Side-chain changes in a minibinder for PrpE

The starting design is a helical minibinder of 68 residues, and modelling finds no reliable position for it on its target, the bis(5'-nucleosyl)-tetraphosphatase PrpE (asymmetrical). Every structure and binding effect described here is computed, not measured.

Target sequence: MKIDIIGDVHGCLEELEELLFKLGYQIKNGTYQHSNNRQIVFVGDITDRGPDSIKVIKLVYQLVKEKLAYYIPGNHCNKLYRFFQGNKVMEKHGLETTTAEYRSLSKEKQNNIKHKFIELYERSPLYLHLKNINVIIAHAGIPEHLIGKKDKRTKTFVLYGDITGEFDTTGKPIRRDWAKHYHGDSWIVYGHTPVLEPRVVNHTINIDTGCVFGNKLTAYRFPEKEFVSVASRQPFIAEKFTDFNVSNEH

Starting binder sequence: QDYSLFGFTPAGAKRLARQALREDPEYLTPSEKRTARRIVRAKRPEDLSFIVESGTDDAINVFALWFF

Each mutant makes one mutation in the baseline, meaning the best binder so far.

Problem: Is the F8L mutant predicted to bind better or worse than the starting design?

Solution: Neither; the prediction is about the same, and the baseline stands. The loop residue F8 has no dependable contacts to compare, while L8 lies against target I163 and T164 without an overall advantage.

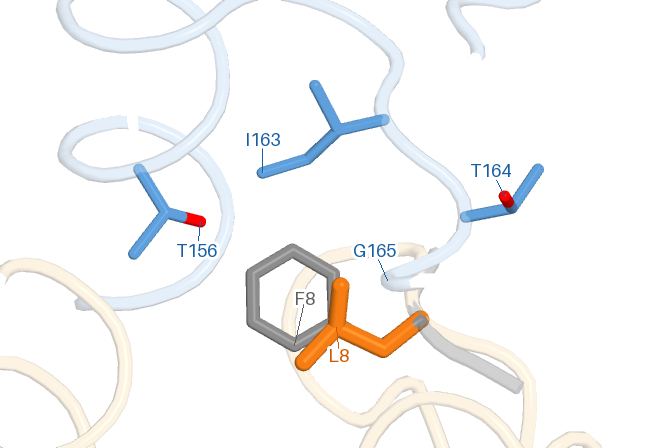
F8L with target T156, I163, T164 and G165, showing the old side chain in gray, the new one in orange and target residues in blue. These views use one predicted model apiece and draw its polar contacts as dashes; a bond that most other predictions lack is treated as absent in the text.

Problem: Does F68N give better predicted affinity than the baseline has?

Solution: No, predicted affinity is about equal, so F68 stays. The binder's terminal aromatic ring becomes a small polar amide, but neither version docks convincingly, so this says little about what the position needs.

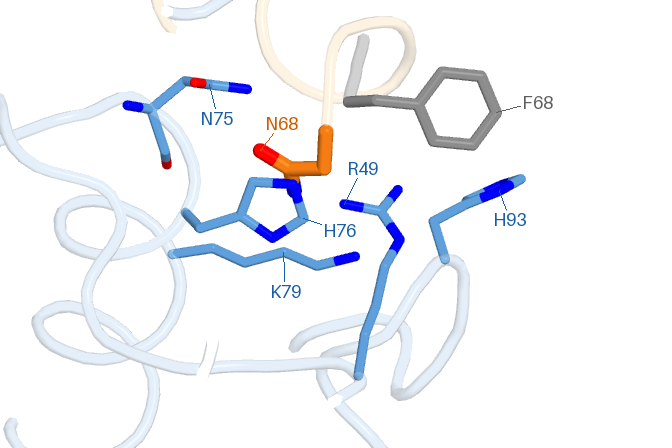
F68N with target R49, N75, H76, K79 and H93.

Problem: With E26D, is modelled binding tightened or loosened?

Solution: Seemingly neither, and E26 is kept. This loop side chain shortens by one carbon and keeps its charge. The binder's placement is uncertain before and after, leaving no contacts to interpret.

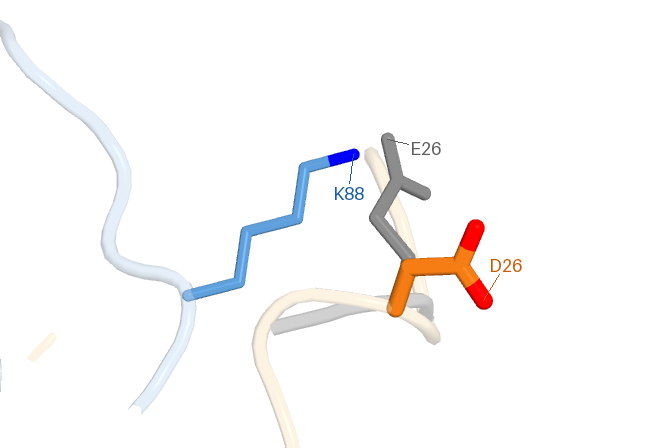
E26D with target K88.

Problem: Should the W66F mutant be expected to bind better or worse?

Solution: Better; predicted binding improves, and W66F enters the baseline. With tryptophan at this position in helix 4, the binder has no settled placement. With phenylalanine it has one, and F66 rests against target F167. The smaller ring may fit more easily beside that aromatic loop residue.

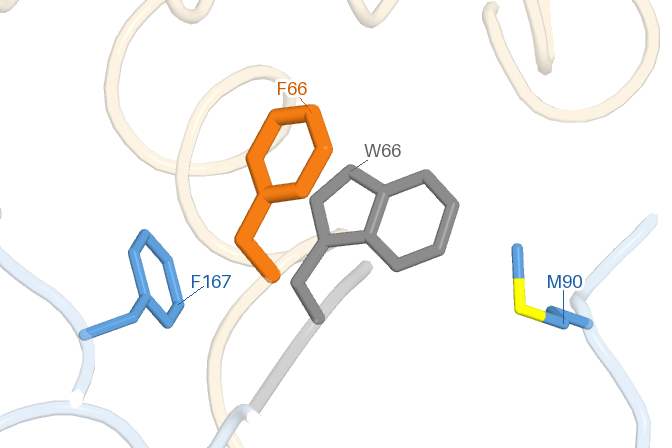
W66F with target M90 and F167.

Problem: Does T56F raise the computed affinity?

Solution: No, computed affinity is far poorer, and T56 stays. In the baseline this loop residue makes a backbone hydrogen bond with target K152, whereas the mutant cannot be placed reliably. A bulky, nonpolar ring probably disturbs the loop's approach to the lysine.

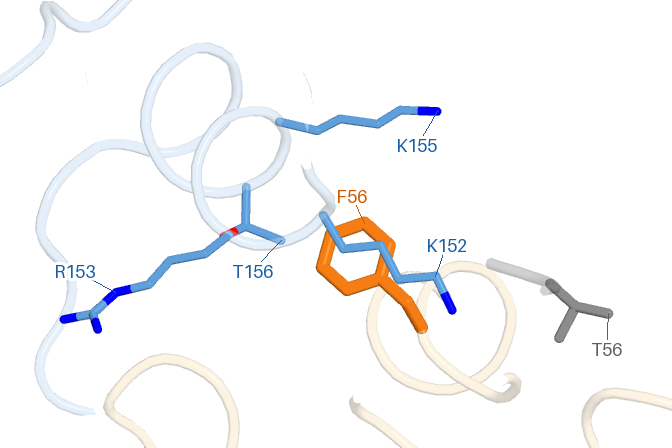
T56F laid onto the earlier design's pose, with target K152, R153, K155 and T156.

Problem: Does G7L tighten or loosen predicted binding?

Solution: Neither, it seems, so G7 remains. The loop glycine only grazes target T164 and R176, while leucine leans on T156. Binder D57 gains a salt bridge to target K152, and both D57 and I60 gain packing against target K155. However, binder L5 loses its packing on target K152 and its backbone hydrogen bond to T156, and binder F6 leaves target Y160. The gains and losses appear to cancel.

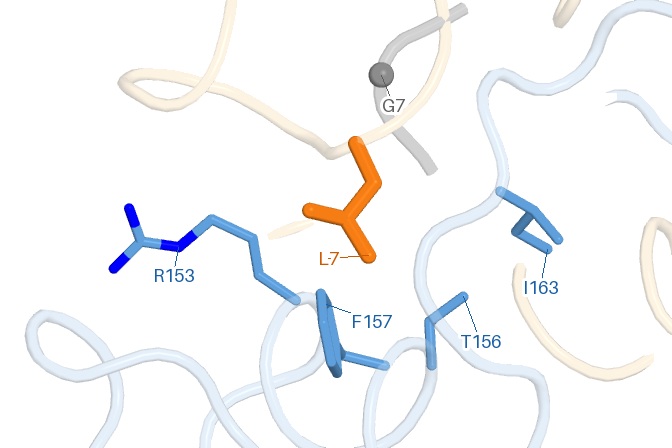
G7L with target R153, T156, F157 and I163.

Problem: Is the V52E mutant a better or worse binder in the model?

Solution: Much worse; predicted binding drops sharply, and V52 is retained. This valine in helix 3 hardly reaches target K152, yet with glutamate the binder has no trustworthy placement. Direct contacts do not explain the drop. Possibly the valine supports the binder's own fold, where a charge would be unwelcome.

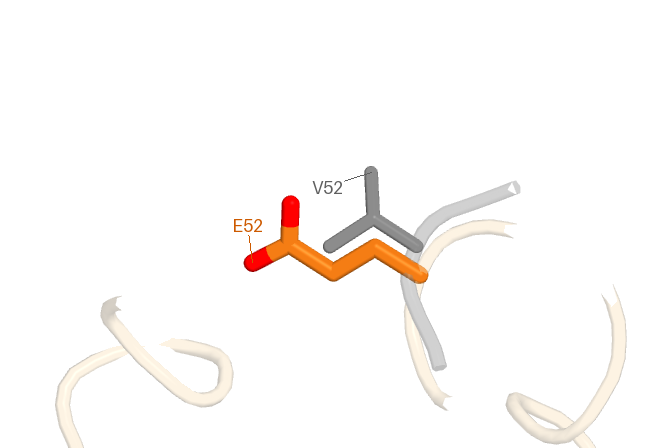
V52E, with no target residue close enough to be drawn.

Problem: Does G55D improve on the baseline's predicted affinity?

Solution: Yes, predicted affinity is far better, and G55D joins W66F in the baseline. Glycine and aspartate alike only brush target K152 from this loop. Elsewhere, binder I51 gains a backbone hydrogen bond to K152, and binder F68 gains packing on target K172 while losing its backbone hydrogen bond to R175. These changes do not clearly account for so large an effect. Aspartate may steady the loop, or its charge may suit the basic stretch formed by target K152, R153 and K155.

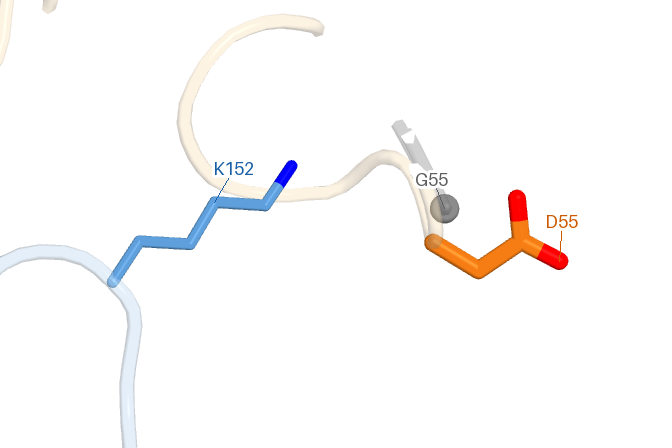
G55D with target K152.

Problem: With G12Q, is computed binding tighter or looser?

Solution: Apparently neither, so G12 stays. This glycine in helix 1 has no lasting target contact, while glutamine hydrogen bonds to target E166 and the backbone of T164. Binder F8 moves from target F167 to I163 and T164, and binder F68 regains its backbone bond to target R175. Meanwhile binder F6 loses its backbone pairing with target G165, and binder F67 leaves target Y160. The new bonds seem only to offset these losses.

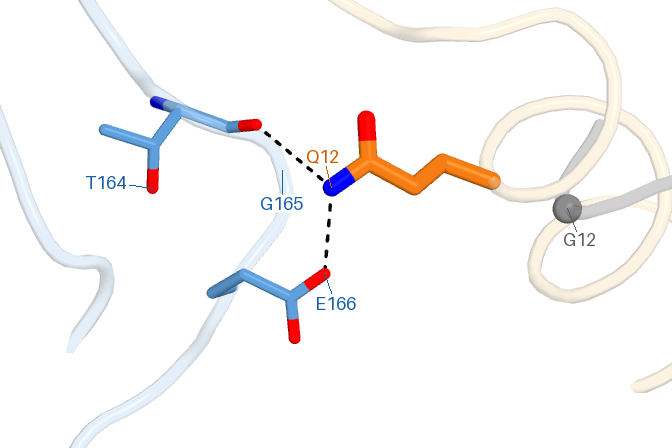
G12Q with target T164, G165 and E166.

Problem: On a baseline carrying W66F and G55D, is the F8L mutant predicted to bind better or worse?

Solution: Better; modelled binding improves, and F8L is carried forward. F8 touches target G165 and F167, whereas L8 keeps only G165. Binder F68 recovers its backbone hydrogen bond to target R175, while those from binder L5 to target T156 and binder I51 to target K152 disappear. The contacts offer no clear reason for the gain. Since the same mutation is neutral in the starting design, the smaller side chain may help only once the rest of the binder is seated.

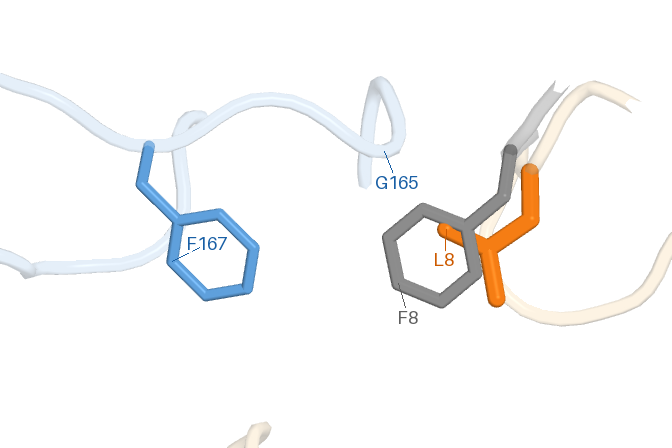
F8L with target G165 and F167.

Problem: Does E26D give this updated baseline better predicted affinity?

Solution: No, predicted affinity is again about equal, and E26 stays. Either acid makes only glancing contact with target K88, which suggests that length matters little here. Binder I60 gains packing on target K155 without evident benefit.

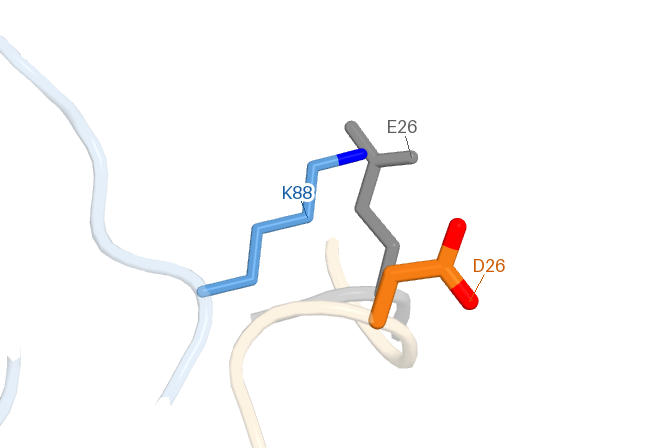
E26D with target K88.

Problem: With I60D, is binding expected to tighten or loosen?

Solution: It loosens greatly in the model, so I60 is kept. From helix 4, isoleucine sits against target K152 and T156. Aspartate forms a salt bridge with K152, but the binder shifts. Its L5 loses packing on target K152, R153 and T156, while its F6 takes up K152 and R153, with a backbone hydrogen bond to the latter. A charge pair apparently cannot replace nonpolar packing on this target helix.

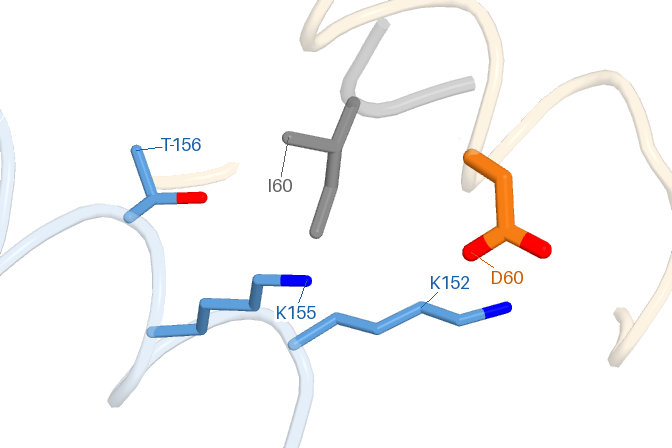
I60D with target K152, K155 and T156.

Problem: Does the T56D mutant come out better or worse in predicted binding?

Solution: Neither; it is about the same, and T56 remains. Aspartate preserves the backbone hydrogen bond with target K152, and binder S54 adds a hydrogen bond to that lysine. Taken with T56F, this suggests that the position accepts small polar side chains but not a large ring.

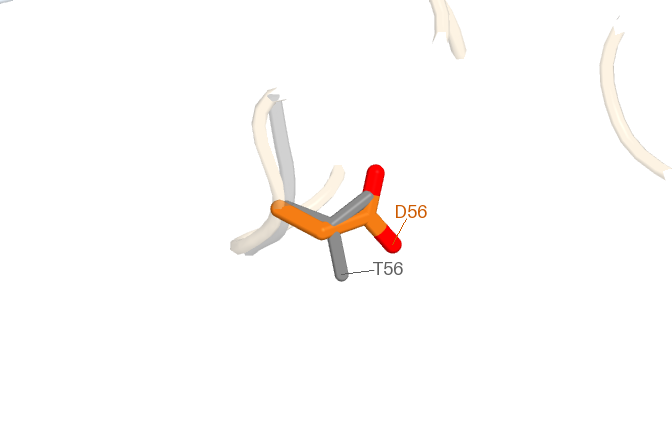
T56D, with no target residue near enough to be shown.

Problem: Does F6E give better modelled affinity than the baseline has?

Solution: No, modelled affinity is far poorer, and F6 stays. This loop phenylalanine nestles against target T156, Y160 and I163, and its backbone hydrogen bonds to that of G165. Glutamate instead meets target H145, L146 and F157, hydrogen bonding to H145. Binder L8, I60 and F67 lose packing on target G165, T156 and F167 respectively, although binder L16 picks up target G165 and binder A64 picks up target Y160. The ring likely anchors the interface on a largely nonpolar patch that suits a carboxylate poorly.

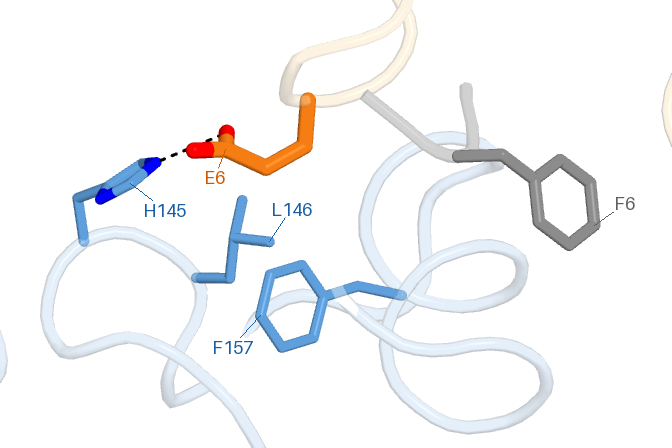
F6E with the old binder laid onto the new pose, showing target H145, L146 and F157.

Problem: Is predicted binding tightened or loosened by Y27F?

Solution: Neither, by the look of it, so Y27 is retained. Both rings reach from their loop to target K88, V89 and M90, and in the mutant binder I60 adds contact with target K155. The tyrosine hydroxyl appears dispensable.

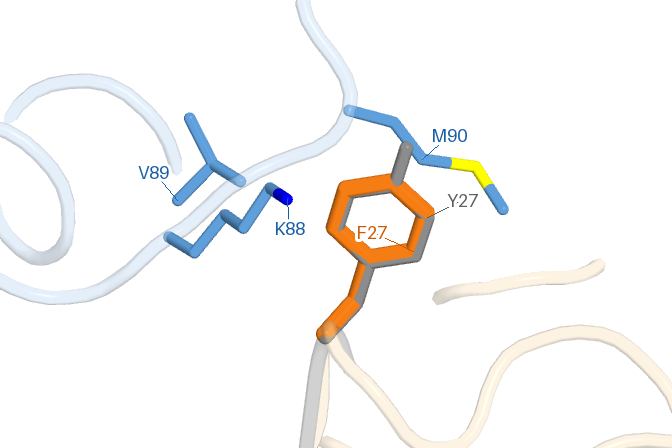
Y27F with target K88, V89 and M90.

Problem: Is the Y27T mutant expected to bind better or worse than the baseline?

Solution: Worse; predicted binding drops, and Y27 stays. Threonine keeps contact with target M90 but loses K88 and V89, and a new salt bridge from binder D57 to target K152 does not make up the difference. Spanning this target loop probably takes a broad side chain such as tyrosine or phenylalanine.

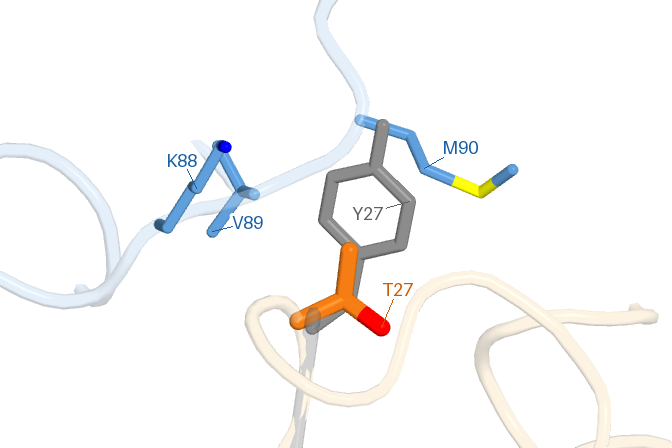
Y27T with target K88, V89 and M90.

The best design overall carries F8L, G55D and W66F. It is predicted to bind far better than the starting design, and its interface is modelled with confidence.

Final binder sequence: QDYSLFGLTPAGAKRLARQALREDPEYLTPSEKRTARRIVRAKRPEDLSFIVESDTDDAINVFALFFF

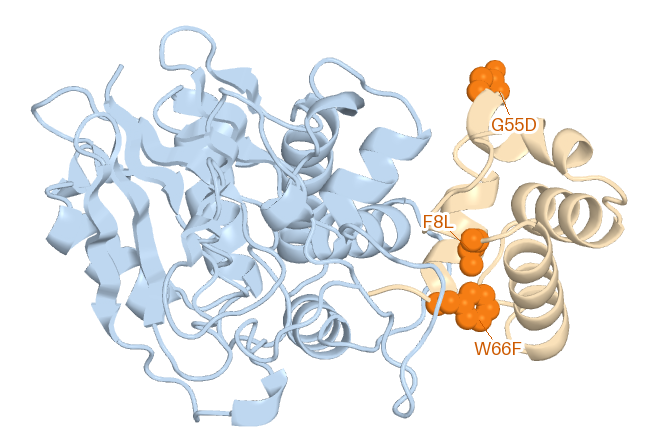
The whole final complex, with the target in pale blue, the binder in pale orange and the side chains changed by F8L, G55D and W66F as orange spheres.

The predictions favor a binder that covers the target's surface from T156 to P173 with nonpolar side chains. Binder F6 supplies a ring for target T156, Y160 and I163, and binder I60 an aliphatic group for target K152 and T156. Larger is not always better: phenylalanine is preferred to tryptophan at binder position 66, and, with F66 and D55 present, leucine to phenylalanine at position 8. On the target's K88 to M90 loop, either tyrosine or phenylalanine serves at binder position 27. Binder L5, F67 and F68 also pack in the final model, though these mutants do not establish what those positions require.

Near the target's basic helix, the predictions favor aspartate at binder position 55 and a small polar residue at 56, while binder D2 and D57 form salt bridges with target R153 and K155 respectively. That preference for acid depends on position. The predictions argue against putting an acid in place of binder F6, V52 or I60, placing a bulky ring at position 56, or shrinking position 27 to threonine.